# Mutating a minibinder against a PadR-like transcriptional regulator

The starting design was a helical minibinder of 83 residues that rested its second and fourth helices against a PadR-like family transcriptional regulator from Bacillota. All structures and binding outcomes here came from computational prediction, and none was measured in an assay.

Target sequence: MLEYVIEGLLMQNDMSGYDMKQNIDSVKYFNASYGSIYPTLKKMKTEGLITSKEIVEGGKYKKMYSINDEGREKFLEWLQKPIDIIRSDNEHLVKMSFYKYLPKEKLKDLIPELIINVSAMIRRLEVFKAKLEKDMDEFQVWTVIFGIDYYCFLKRWYQRFLEELN

Starting binder: DSPELIRALIDIARTDKDPEIRLAAVAQLADLLEPLAEELGPEAVSEYSKDLREIAKNPDDDDDDFDDIADLAEDVLDAIESR

Here is the predicted structure of the unmutated complex.
């Protein structure tokens, strides 16, 4: 996922790996280290998704990265894929932060699909709780209660977001 | 824990023949030192600043990684000296 975050940042403007770290640290739903950013930049450059050049800023040489057409295409292809809400890495929030790069018509397709999938997840958890609650200890039951409440919140949140799109 | 690791990373960043390994070491130094910048004593700042300046000046590679090494070392230097 870090590759897509870097692509998304570079869609906005050219920047150094340091600037990427500062931008990533400013949000609270995604995290990355310098130790992951710089190897990822090397890989993306080798794959032909980004370019770099040295510039002078404040009397210092600084390496600036830019996204190219192949990188833009890869990023937009990922951004328009169906949302996977089960992921533990906050991918859905990362995508939300970049949705200005998608036409609203695409979001009107993606968000109802997400709401359907979240609703199905709630039903599965309710059935699971109803069938297996007596076989669980009280803490295991609380984890299922948390899951139901969590996805109910997400469903309502995305329903509100979809209403604002219309 | 941290002083010995920091020294080892500095030694790698200054001396390893592979610029990718040097970049990885400087990136780990940045991850360790930036959160600690306000907590470092003046002797540690002086020693690490000297080492970081030498890392930033490391000459001579056609490899793209050299520019990243120097840029990141200078940013870490600014963070620890600005406190």
């Amino acid at each position: 996922m870090l590759e897509y975050v870097i692509e998304g940042l570079l869609m906005q403007n050219d920047m150094s790996g340091y600037d990427m770290k500062q931008n990533i640290d400013s949000v609270k739903y995604f995290n990355a280290s310098y130790g992951s950013i710089y190897p990822t930049l090397k890989k993306m450059k080798t794959e032909g998704l980004i370019t770099s050049k040295e510039i002078v800023e404040g009397g210092k040489y600084k390496k600036m990265y830019s996204i190219n057409d192949e990188g833009r295409e890869k990023f937009l292809e990922w951004l328009q894929k169906p949302i996977d809400i089960i992921r533990s890495d906050n991918e859905h929030l990362v995508k939300m932060s970049f949705y200005k790069y998608l036409p609203k018509e695409k979001l009107k397709d993606l968000i109802p699909e997400l709401i359907i999938n979240v609703s199905a997840m709630i039903r599965r958890l309710e059935v699971f709780k109803a069938k297996l609650e007596k076989d669980m200890d009280e803490f295991q039951v609380w984890t299922v209660i948390f899951g139901i409440d969590y996805y109910c919140f997400l469903k309502r949140w995305y329903q509100r977001f979809l209403e604002e799109l219309n | 824990d941290s002083p010995e690791l920091i020294r080892a990373l500095i030694d790698i960043a200054r001396t390893d023949k592979d610029p990718e390994i040097r970049l990885a070491a400087v990136a780990q130094l940045a991850d360790l030192l930036e959160p600690l910048a306000e907590e470092l004593g003046p002797e540690a700042v002086s020693e690490y600043s000297k080492d970081l300046r030498e890392i930033a000046k490391n000459p001579d590679d056609d490899d793209d990684d050299f520019d990243d090494i120097a840029d990141l070392a200078e940013d870490v230097l600014d963070a620890i000296e600005s406190r």

Helix 2 of the binder lay across the target's Tyr34 and Tyr38. Helix 4, rich in aspartate, ran along the target's Lys42, Lys45 and a strand bearing Lys60, Lys62 and Lys63. Each step mutated the current lead, initially this design, and was compared with it.

## Step 1: Arg68 and Glu71

With arginine in place of the binder's Asp68 and glutamate in place of Asp71, predicted binding was reduced. Asp68 had formed a salt bridge with the target's Lys63 and a hydrogen bond with its Tyr65, while Asp71 lay against its Lys62. The variant could not be placed reliably and was dropped. A positive charge beside Lys63 was a plausible cause, though the mutations were not tested separately.

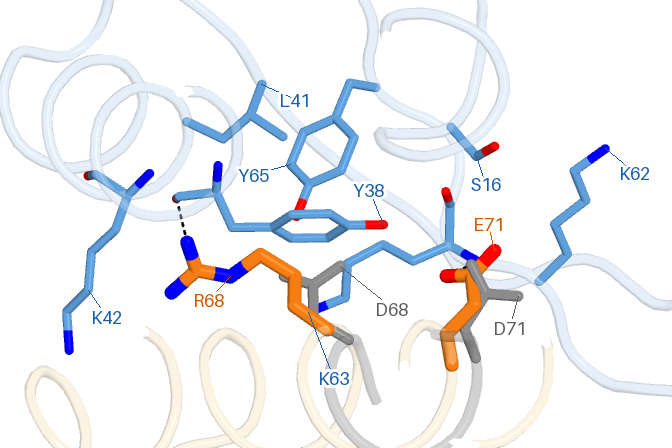
Arg68 and Glu71 near the target's Tyr38, Lys62, Lys63 and Tyr65, with old side chains gray, new ones orange and target residues blue. Here and below, any dashes link polar atoms that lie close in one sampled model; the description keeps to bonds found in a majority of the models.

## Step 2: Ser30

The variant with serine in place of the binder's Ala30 was predicted to bind worse. The alanine methyl had rested on the target's Tyr34, and with serine the model found no dependable binding position. A hydroxyl probably suited this nonpolar contact poorly. Alanine stayed.

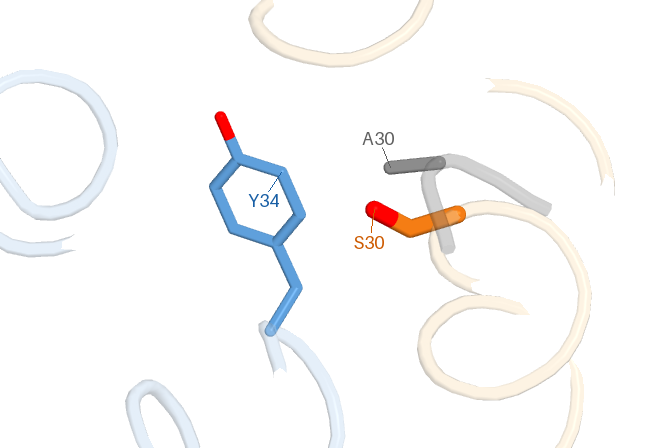
Serine in place of Ala30, beside the target's Tyr34.

## Step 3: Tyr31 and Trp71

Once tyrosine was introduced in place of the binder's Asp31 and tryptophan in place of Asp71, the modelled interaction weakened. Asp31 had hydrogen-bonded to the backbone of the target's Tyr34 and Gly35, a job suited to a short carboxylate. The variant's placement was uncertain, and either large ring may have crowded the interface. Neither was kept.

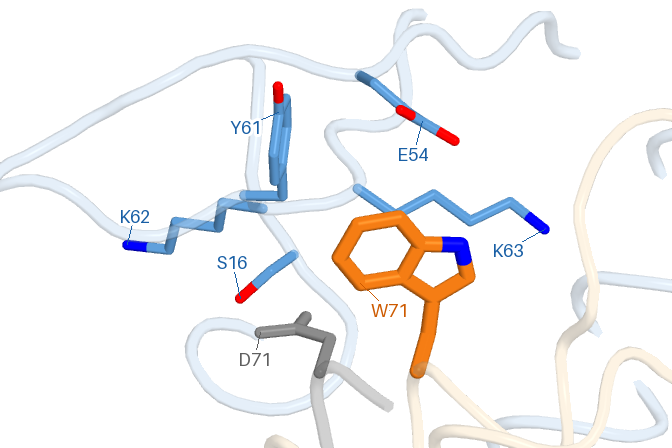
Tryptophan in place of Asp71, near the target's Tyr61, Lys62 and Lys63.

## Step 4: Ser23 and Leu34

Given serine in place of Leu23 and leucine in place of Glu34, the binder was expected to hold the target more loosely. Leu23 had covered the target's Tyr38, and Glu34 had hydrogen-bonded to the target's Tyr34. Serine offers little nonpolar surface and a leucine side chain cannot hydrogen-bond, so either might explain why no convincing complex emerged. Both were discarded.

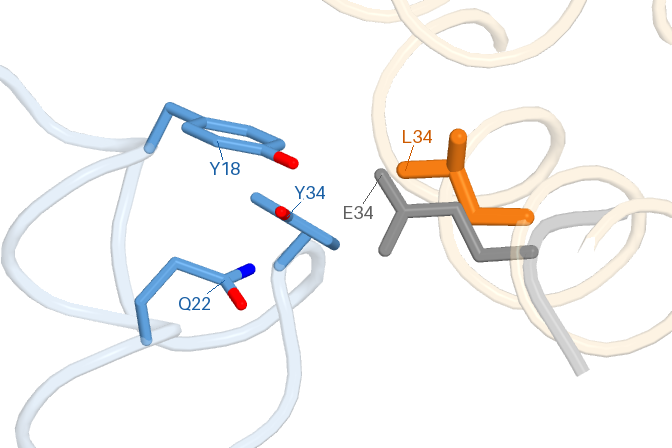
Leucine in place of Glu34, near the target's Tyr18, Gln22 and Tyr34.

## Step 5: Thr30 and His71

In a word, the prediction for threonine in place of the binder's Ala30 with histidine in place of Asp71 was worse. Threonine brought a hydroxyl to the spot facing the target's Tyr34, as serine had, and histidine added bulk where aspartate had met the target's Lys62. With no trustworthy arrangement to inspect, the cause stayed open. The current lead was unchanged.

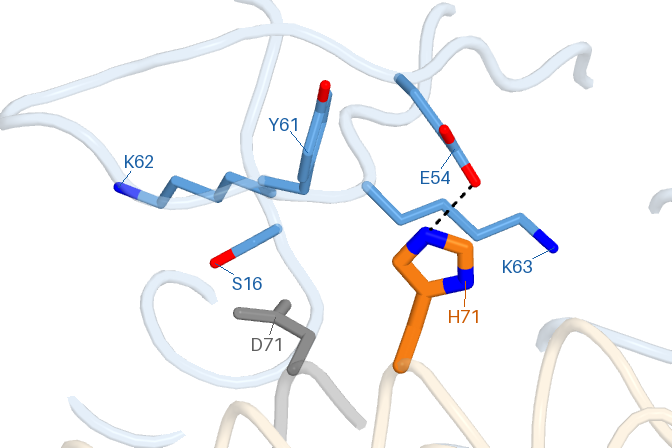
Histidine in place of Asp71, near the target's Tyr61, Lys62 and Lys63.

## Step 6: Ser71

With serine in place of the binder's Asp71, predicted binding was enhanced. Aspartate had pressed against the target's Lys62 without forming a salt bridge, whereas serine only brushed the target's Tyr61, Lys62 and Lys63. No new bond explained the gain, but a small, neutral side chain may have let the helix settle against the strand. This variant became the current lead.

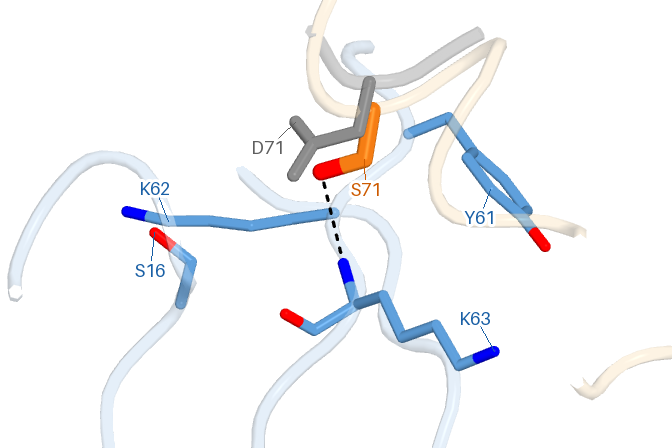
Serine in place of Asp71, beside the target's Tyr61, Lys62 and Lys63.

## Step 7: Arg70 and Asn74

The variant with arginine in place of the binder's Ala70 and asparagine in place of Glu74 was predicted to bind better. Alanine had hardly reached the target's Tyr61, while arginine lay against it and formed a salt bridge with the target's Glu54. Asn74 kept glutamate's contact with the target's Lys60 and added a hydrogen bond to the Tyr61 backbone. The binder's Ser71 also settled against the target's Lys63. Both mutations were carried forward, their separate contributions unknown.

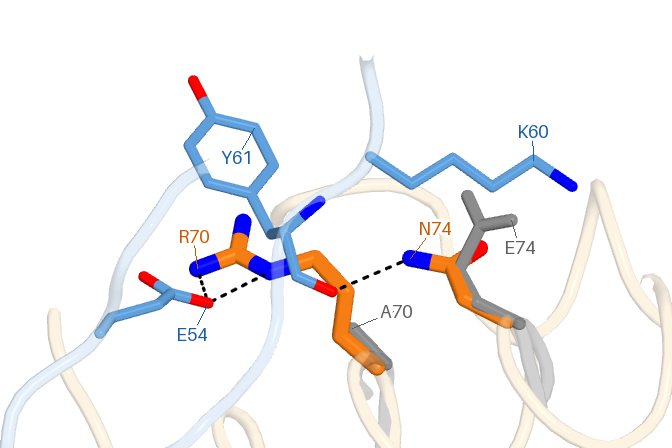
Arg70 and Asn74 beside the target's Glu54, Lys60 and Tyr61.

## Step 8: Ile30 and Ala72

Once isoleucine was introduced in place of the binder's Ala30 and alanine in place of Leu72, the computed interaction weakened. Leu72 had spanned the target's Tyr34 and Tyr38, but alanine reached only Tyr38, while Ile30 touched both rings. The binder's Asp68 gained a salt bridge with the target's Lys45 but lost its hold on the target's Tyr38 and Tyr65. Moving bulk between the helices apparently shifted the fit, and the pair was dropped.

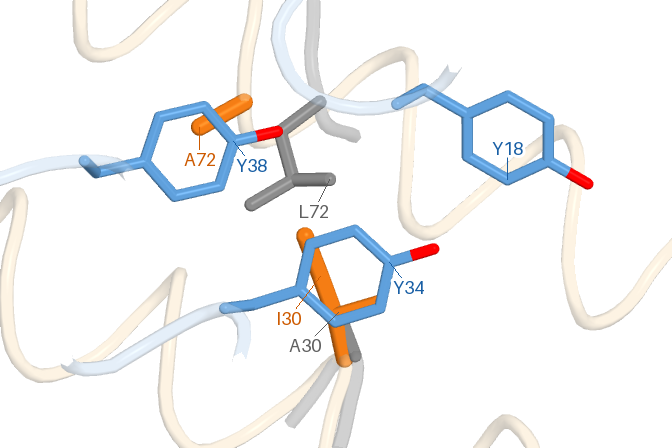
Ile30 and Ala72 among the target's Tyr18, Tyr34 and Tyr38.

## Step 9: Gly20 and Lys34

Given glycine in place of Glu20 and lysine in place of Glu34, the binder was predicted to grip more loosely. Glycine gave up the salt bridge to the target's Lys42. In the current lead, Glu34 had hydrogen-bonded to the target's Gln22 and Tyr34, whereas lysine merely leaned on its Tyr18. These losses presumably outweighed removing a negative charge near the target's Asp25. Both glutamates stayed.

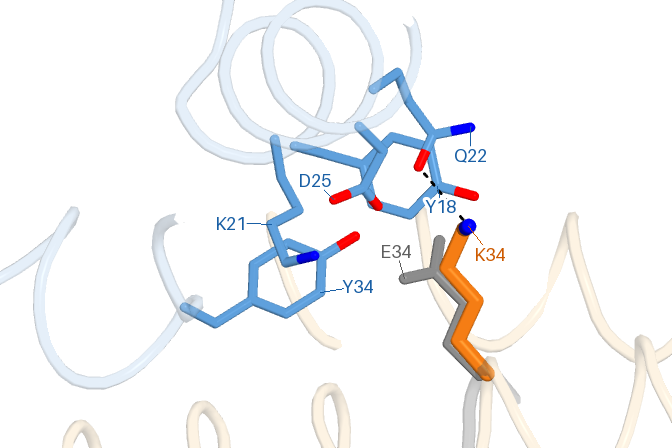
Lysine in place of Glu34, near the target's Tyr18, Gln22, Asp25 and Tyr34.

## Step 10: Glu67 and Phe75

The prediction for glutamate in place of the binder's Asp67 with phenylalanine in place of Asp75 was, in a word, neutral. Glu67 made closer contact with the target's Glu54 but preserved the pairing of like charges there. Phe75 touched the target's Tyr18, as aspartate had, and also its Tyr34. The extra contact brought no net benefit, and the current lead stood.

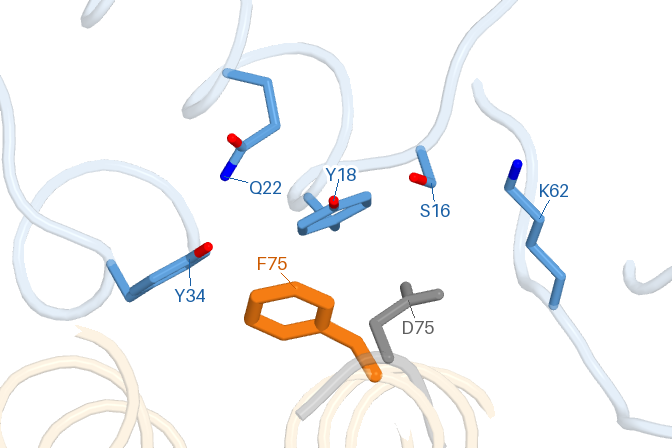
Phenylalanine in place of Asp75, near the target's Tyr18 and Tyr34.

## Step 11: Met70

With methionine in place of the binder's Arg70, predicted binding was maintained. Methionine lost the salt bridge to the target's Glu54 but still lay on its Tyr61, and the binder's Asp67 gained a hydrogen bond to that tyrosine. The salt bridge therefore seemed dispensable, perhaps because the new bond compensated. Arginine remained in the current lead.

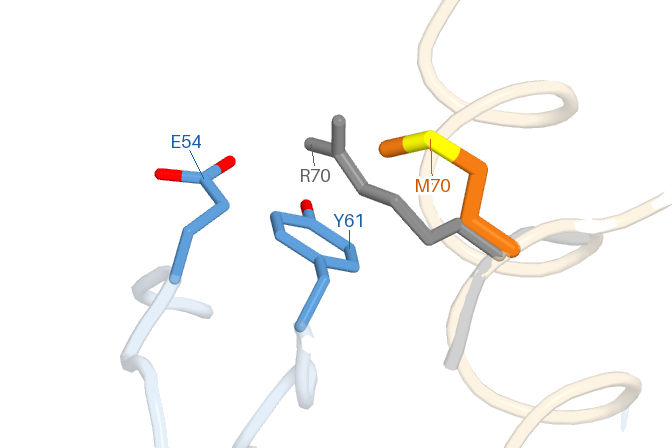
Methionine in place of Arg70, beside the target's Glu54 and Tyr61.

## Step 12: Asn31 and Gln75

The variant with asparagine in place of the binder's Asp31 and glutamine in place of Asp75 was predicted to bind worse. Asn31 lost the hydrogen bonds to the backbone of the target's Tyr34 and Gly35 and only grazed Tyr34. Gln75 kept contact with the target's Tyr18, reached its Lys62 and gained hydrogen bonds to its Ser16 and Asp19. The contacts pointed to position 31 as the likelier cost, since a neutral amide accepts hydrogen bonds less strongly than a carboxylate. The pair was dropped.

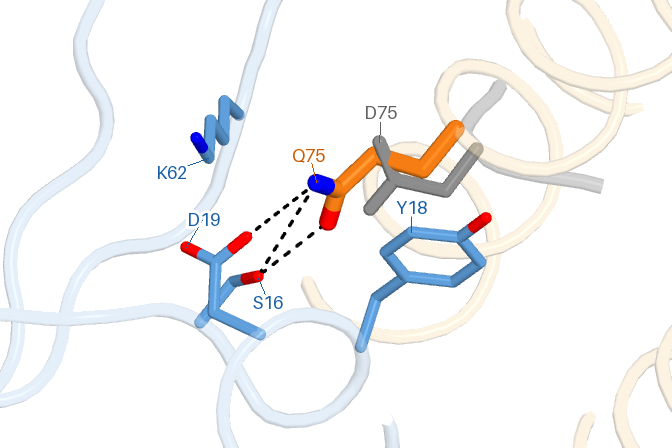
Glutamine in place of Asp75, near the target's Ser16, Tyr18, Asp19 and Lys62.

## Step 13: Gln68 and Tyr77

Once glutamine was introduced in place of the binder's Asp68 and tyrosine in place of Leu77, the modelled interaction weakened. Gln68 kept contact with the target's Tyr38 and the hydrogen bond to its Tyr65, but lost the salt bridge to its Lys63. Tyr77 rested on the target's Lys60, which leucine had scarcely reached. Together with step 1, this suggested that position 68 needed its negative charge. Neither mutation was kept.

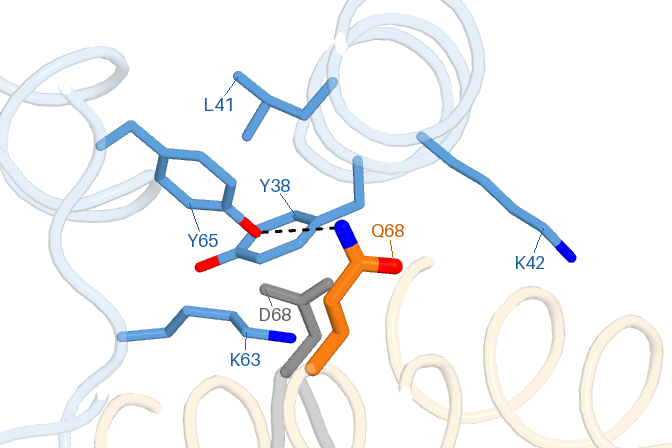
Glutamine in place of Asp68, near the target's Tyr38, Lys63 and Tyr65.

## Step 14: Lys38 and Gln75

Given lysine in place of Glu38 and glutamine in place of Asp75, the binder was expected to hold the target more tightly. Glu38 had made no lasting contact, whereas lysine formed a salt bridge with the target's Asp25. Gln75 added a hydrogen bond to the target's Ser16 and contact with its Lys62, while the binder's Leu72 and Val76 closed onto the target's Tyr18. Both mutations entered the current lead. Gln75's presence here strengthened the suspicion that Asn31 had caused the loss in step 12.

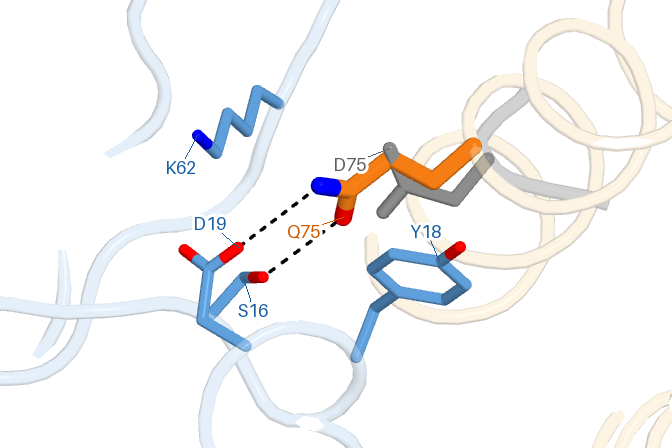
Glutamine in place of Asp75, near the target's Ser16, Tyr18, Asp19 and Lys62.

## Step 15: Ala35 and Gln67

Summed up in a word, the prediction for alanine in place of the binder's Pro35 with glutamine in place of Asp67 was better. Gln67 lay against the target's Glu54 and Lys63 without the repulsion that aspartate or glutamate would face from Glu54. Neither residue at position 35 made steady contact with the target, though alanine generally favors a helix more than proline does. Either effect could have helped, and both mutations were carried forward.

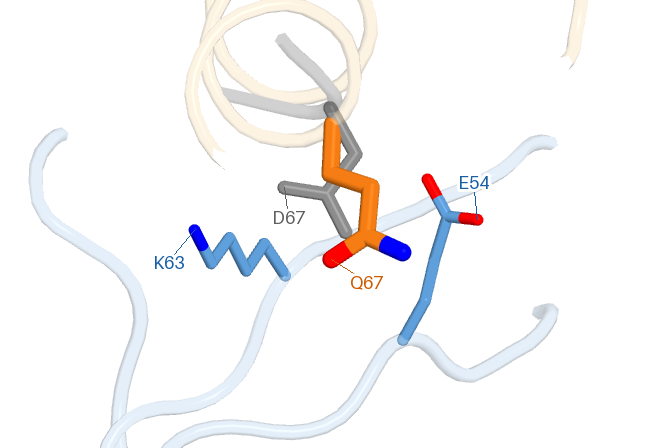
Glutamine in place of Asp67, beside the target's Glu54 and Lys63.

## Step 16: Leu76 and Asp79

With leucine in place of the binder's Val76 and aspartate in place of Ala79, predicted binding held about steady. Leucine rested on the target's Tyr18 as valine had, and position 79 still only skimmed that ring. The binder's Glu34 lost its hydrogen bonds to the target's Gln22 and Tyr34 at no evident cost. The current lead was retained.

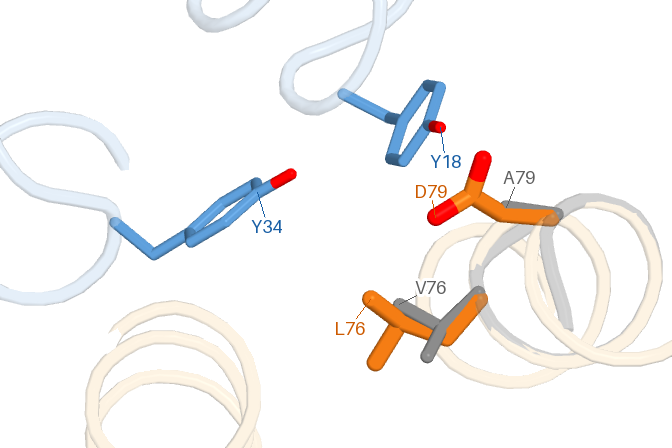
Leu76 and Asp79 near the target's Tyr18 and Tyr34.

## Step 17: Gln43 and Asp79

The variant with glutamine in place of the binder's Glu43 and aspartate in place of Ala79 was predicted to bind about the same. Position 43, on helix 3, had no steady target contact before or after, and Asp79 stayed at the fringe of the target's Tyr18. The binder's Glu34 again lost its hydrogen bonds, suggesting they were not essential in this design. Neither mutation was kept.

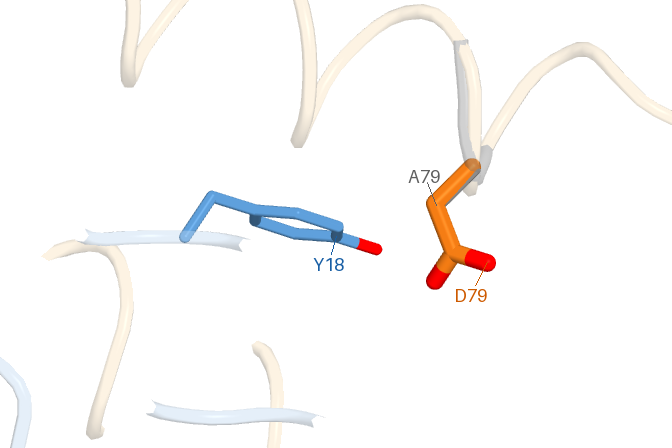
Aspartate in place of Ala79, near the target's Tyr18.

## Step 18: Ile23 and Met71

Once isoleucine was introduced in place of the binder's Leu23 and methionine in place of Ser71, the predicted interaction weakened sharply. Leu23 had covered the target's Tyr38, and Ser71 by now nestled against the target's Lys62 and Lys63, hydrogen-bonding to the Lys63 backbone. The variant had no reliable placement and was discarded. Methionine probably did not fit, since every enlargement at position 71 had accompanied the same result, but isoleucine's different branching could also have contributed.

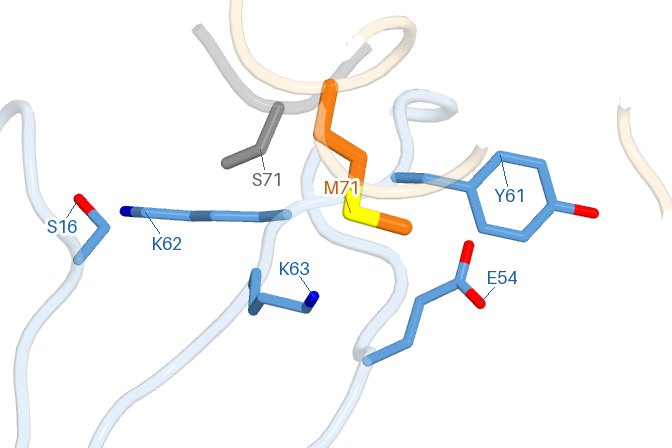
Methionine in place of Ser71, near the target's Tyr61, Lys62 and Lys63.

## The final design

The best design came from step 15 and carried Ala35, Lys38, Gln67, Arg70, Ser71, Asn74 and Gln75. It was predicted to bind far better than the starting design, with a confidently modelled interface.

Final binder: DSPELIRALIDIARTDKDPEIRLAAVAQLADLLEALAKELGPEAVSEYSKDLREIAKNPDDDDDDFQDIRSLANQVLDAIESR

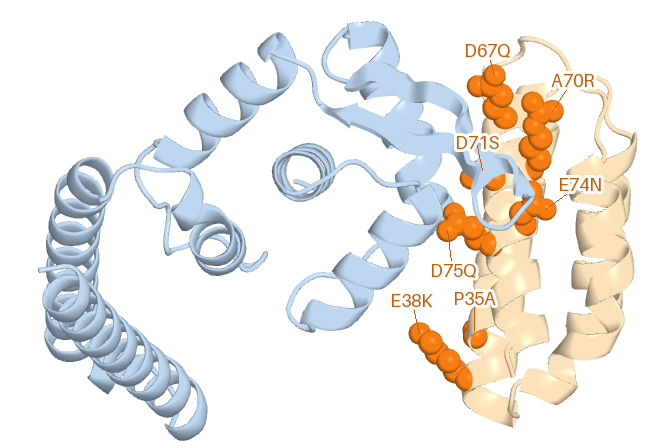
The whole final complex, with the target pale blue, the binder pale orange and the side chains that differ from the start as orange spheres.

## What this target wants from a binder

The predictions favored nonpolar cover for the target's Tyr18, Tyr34 and Tyr38, supplied by the binder's Leu23, Ala27, Ala30, Leu72 and Val76. They also favored well-placed carboxylates: the binder's Asp31 at the backbone of the target's Tyr34 and Gly35, and its Asp68 at the target's Lys63 and Tyr65. The binder's Glu20, Asp64, Asp65 and Asp78 paired with target lysines as well.

Elsewhere, the favored designs were less acidic. Along the target's strand, they had a small serine at binder position 71, asparagine at 74 for a backbone hydrogen bond, neutral glutamine at 67, and a long side chain at 70, where arginine and methionine served about equally. Gln75 facing the target's Ser16 and Lys38 facing its Asp25 were favored as a pair.

The predictions argued against a hydroxyl at binder position 30, bulk at 71, shrinking Leu23 or Leu72, and removing the charge at 31 or 68. Only the serines at 30 and 71 and the methionine at 70 were tested alone, so the other preferences remained inferences from paired mutations and modelled contacts.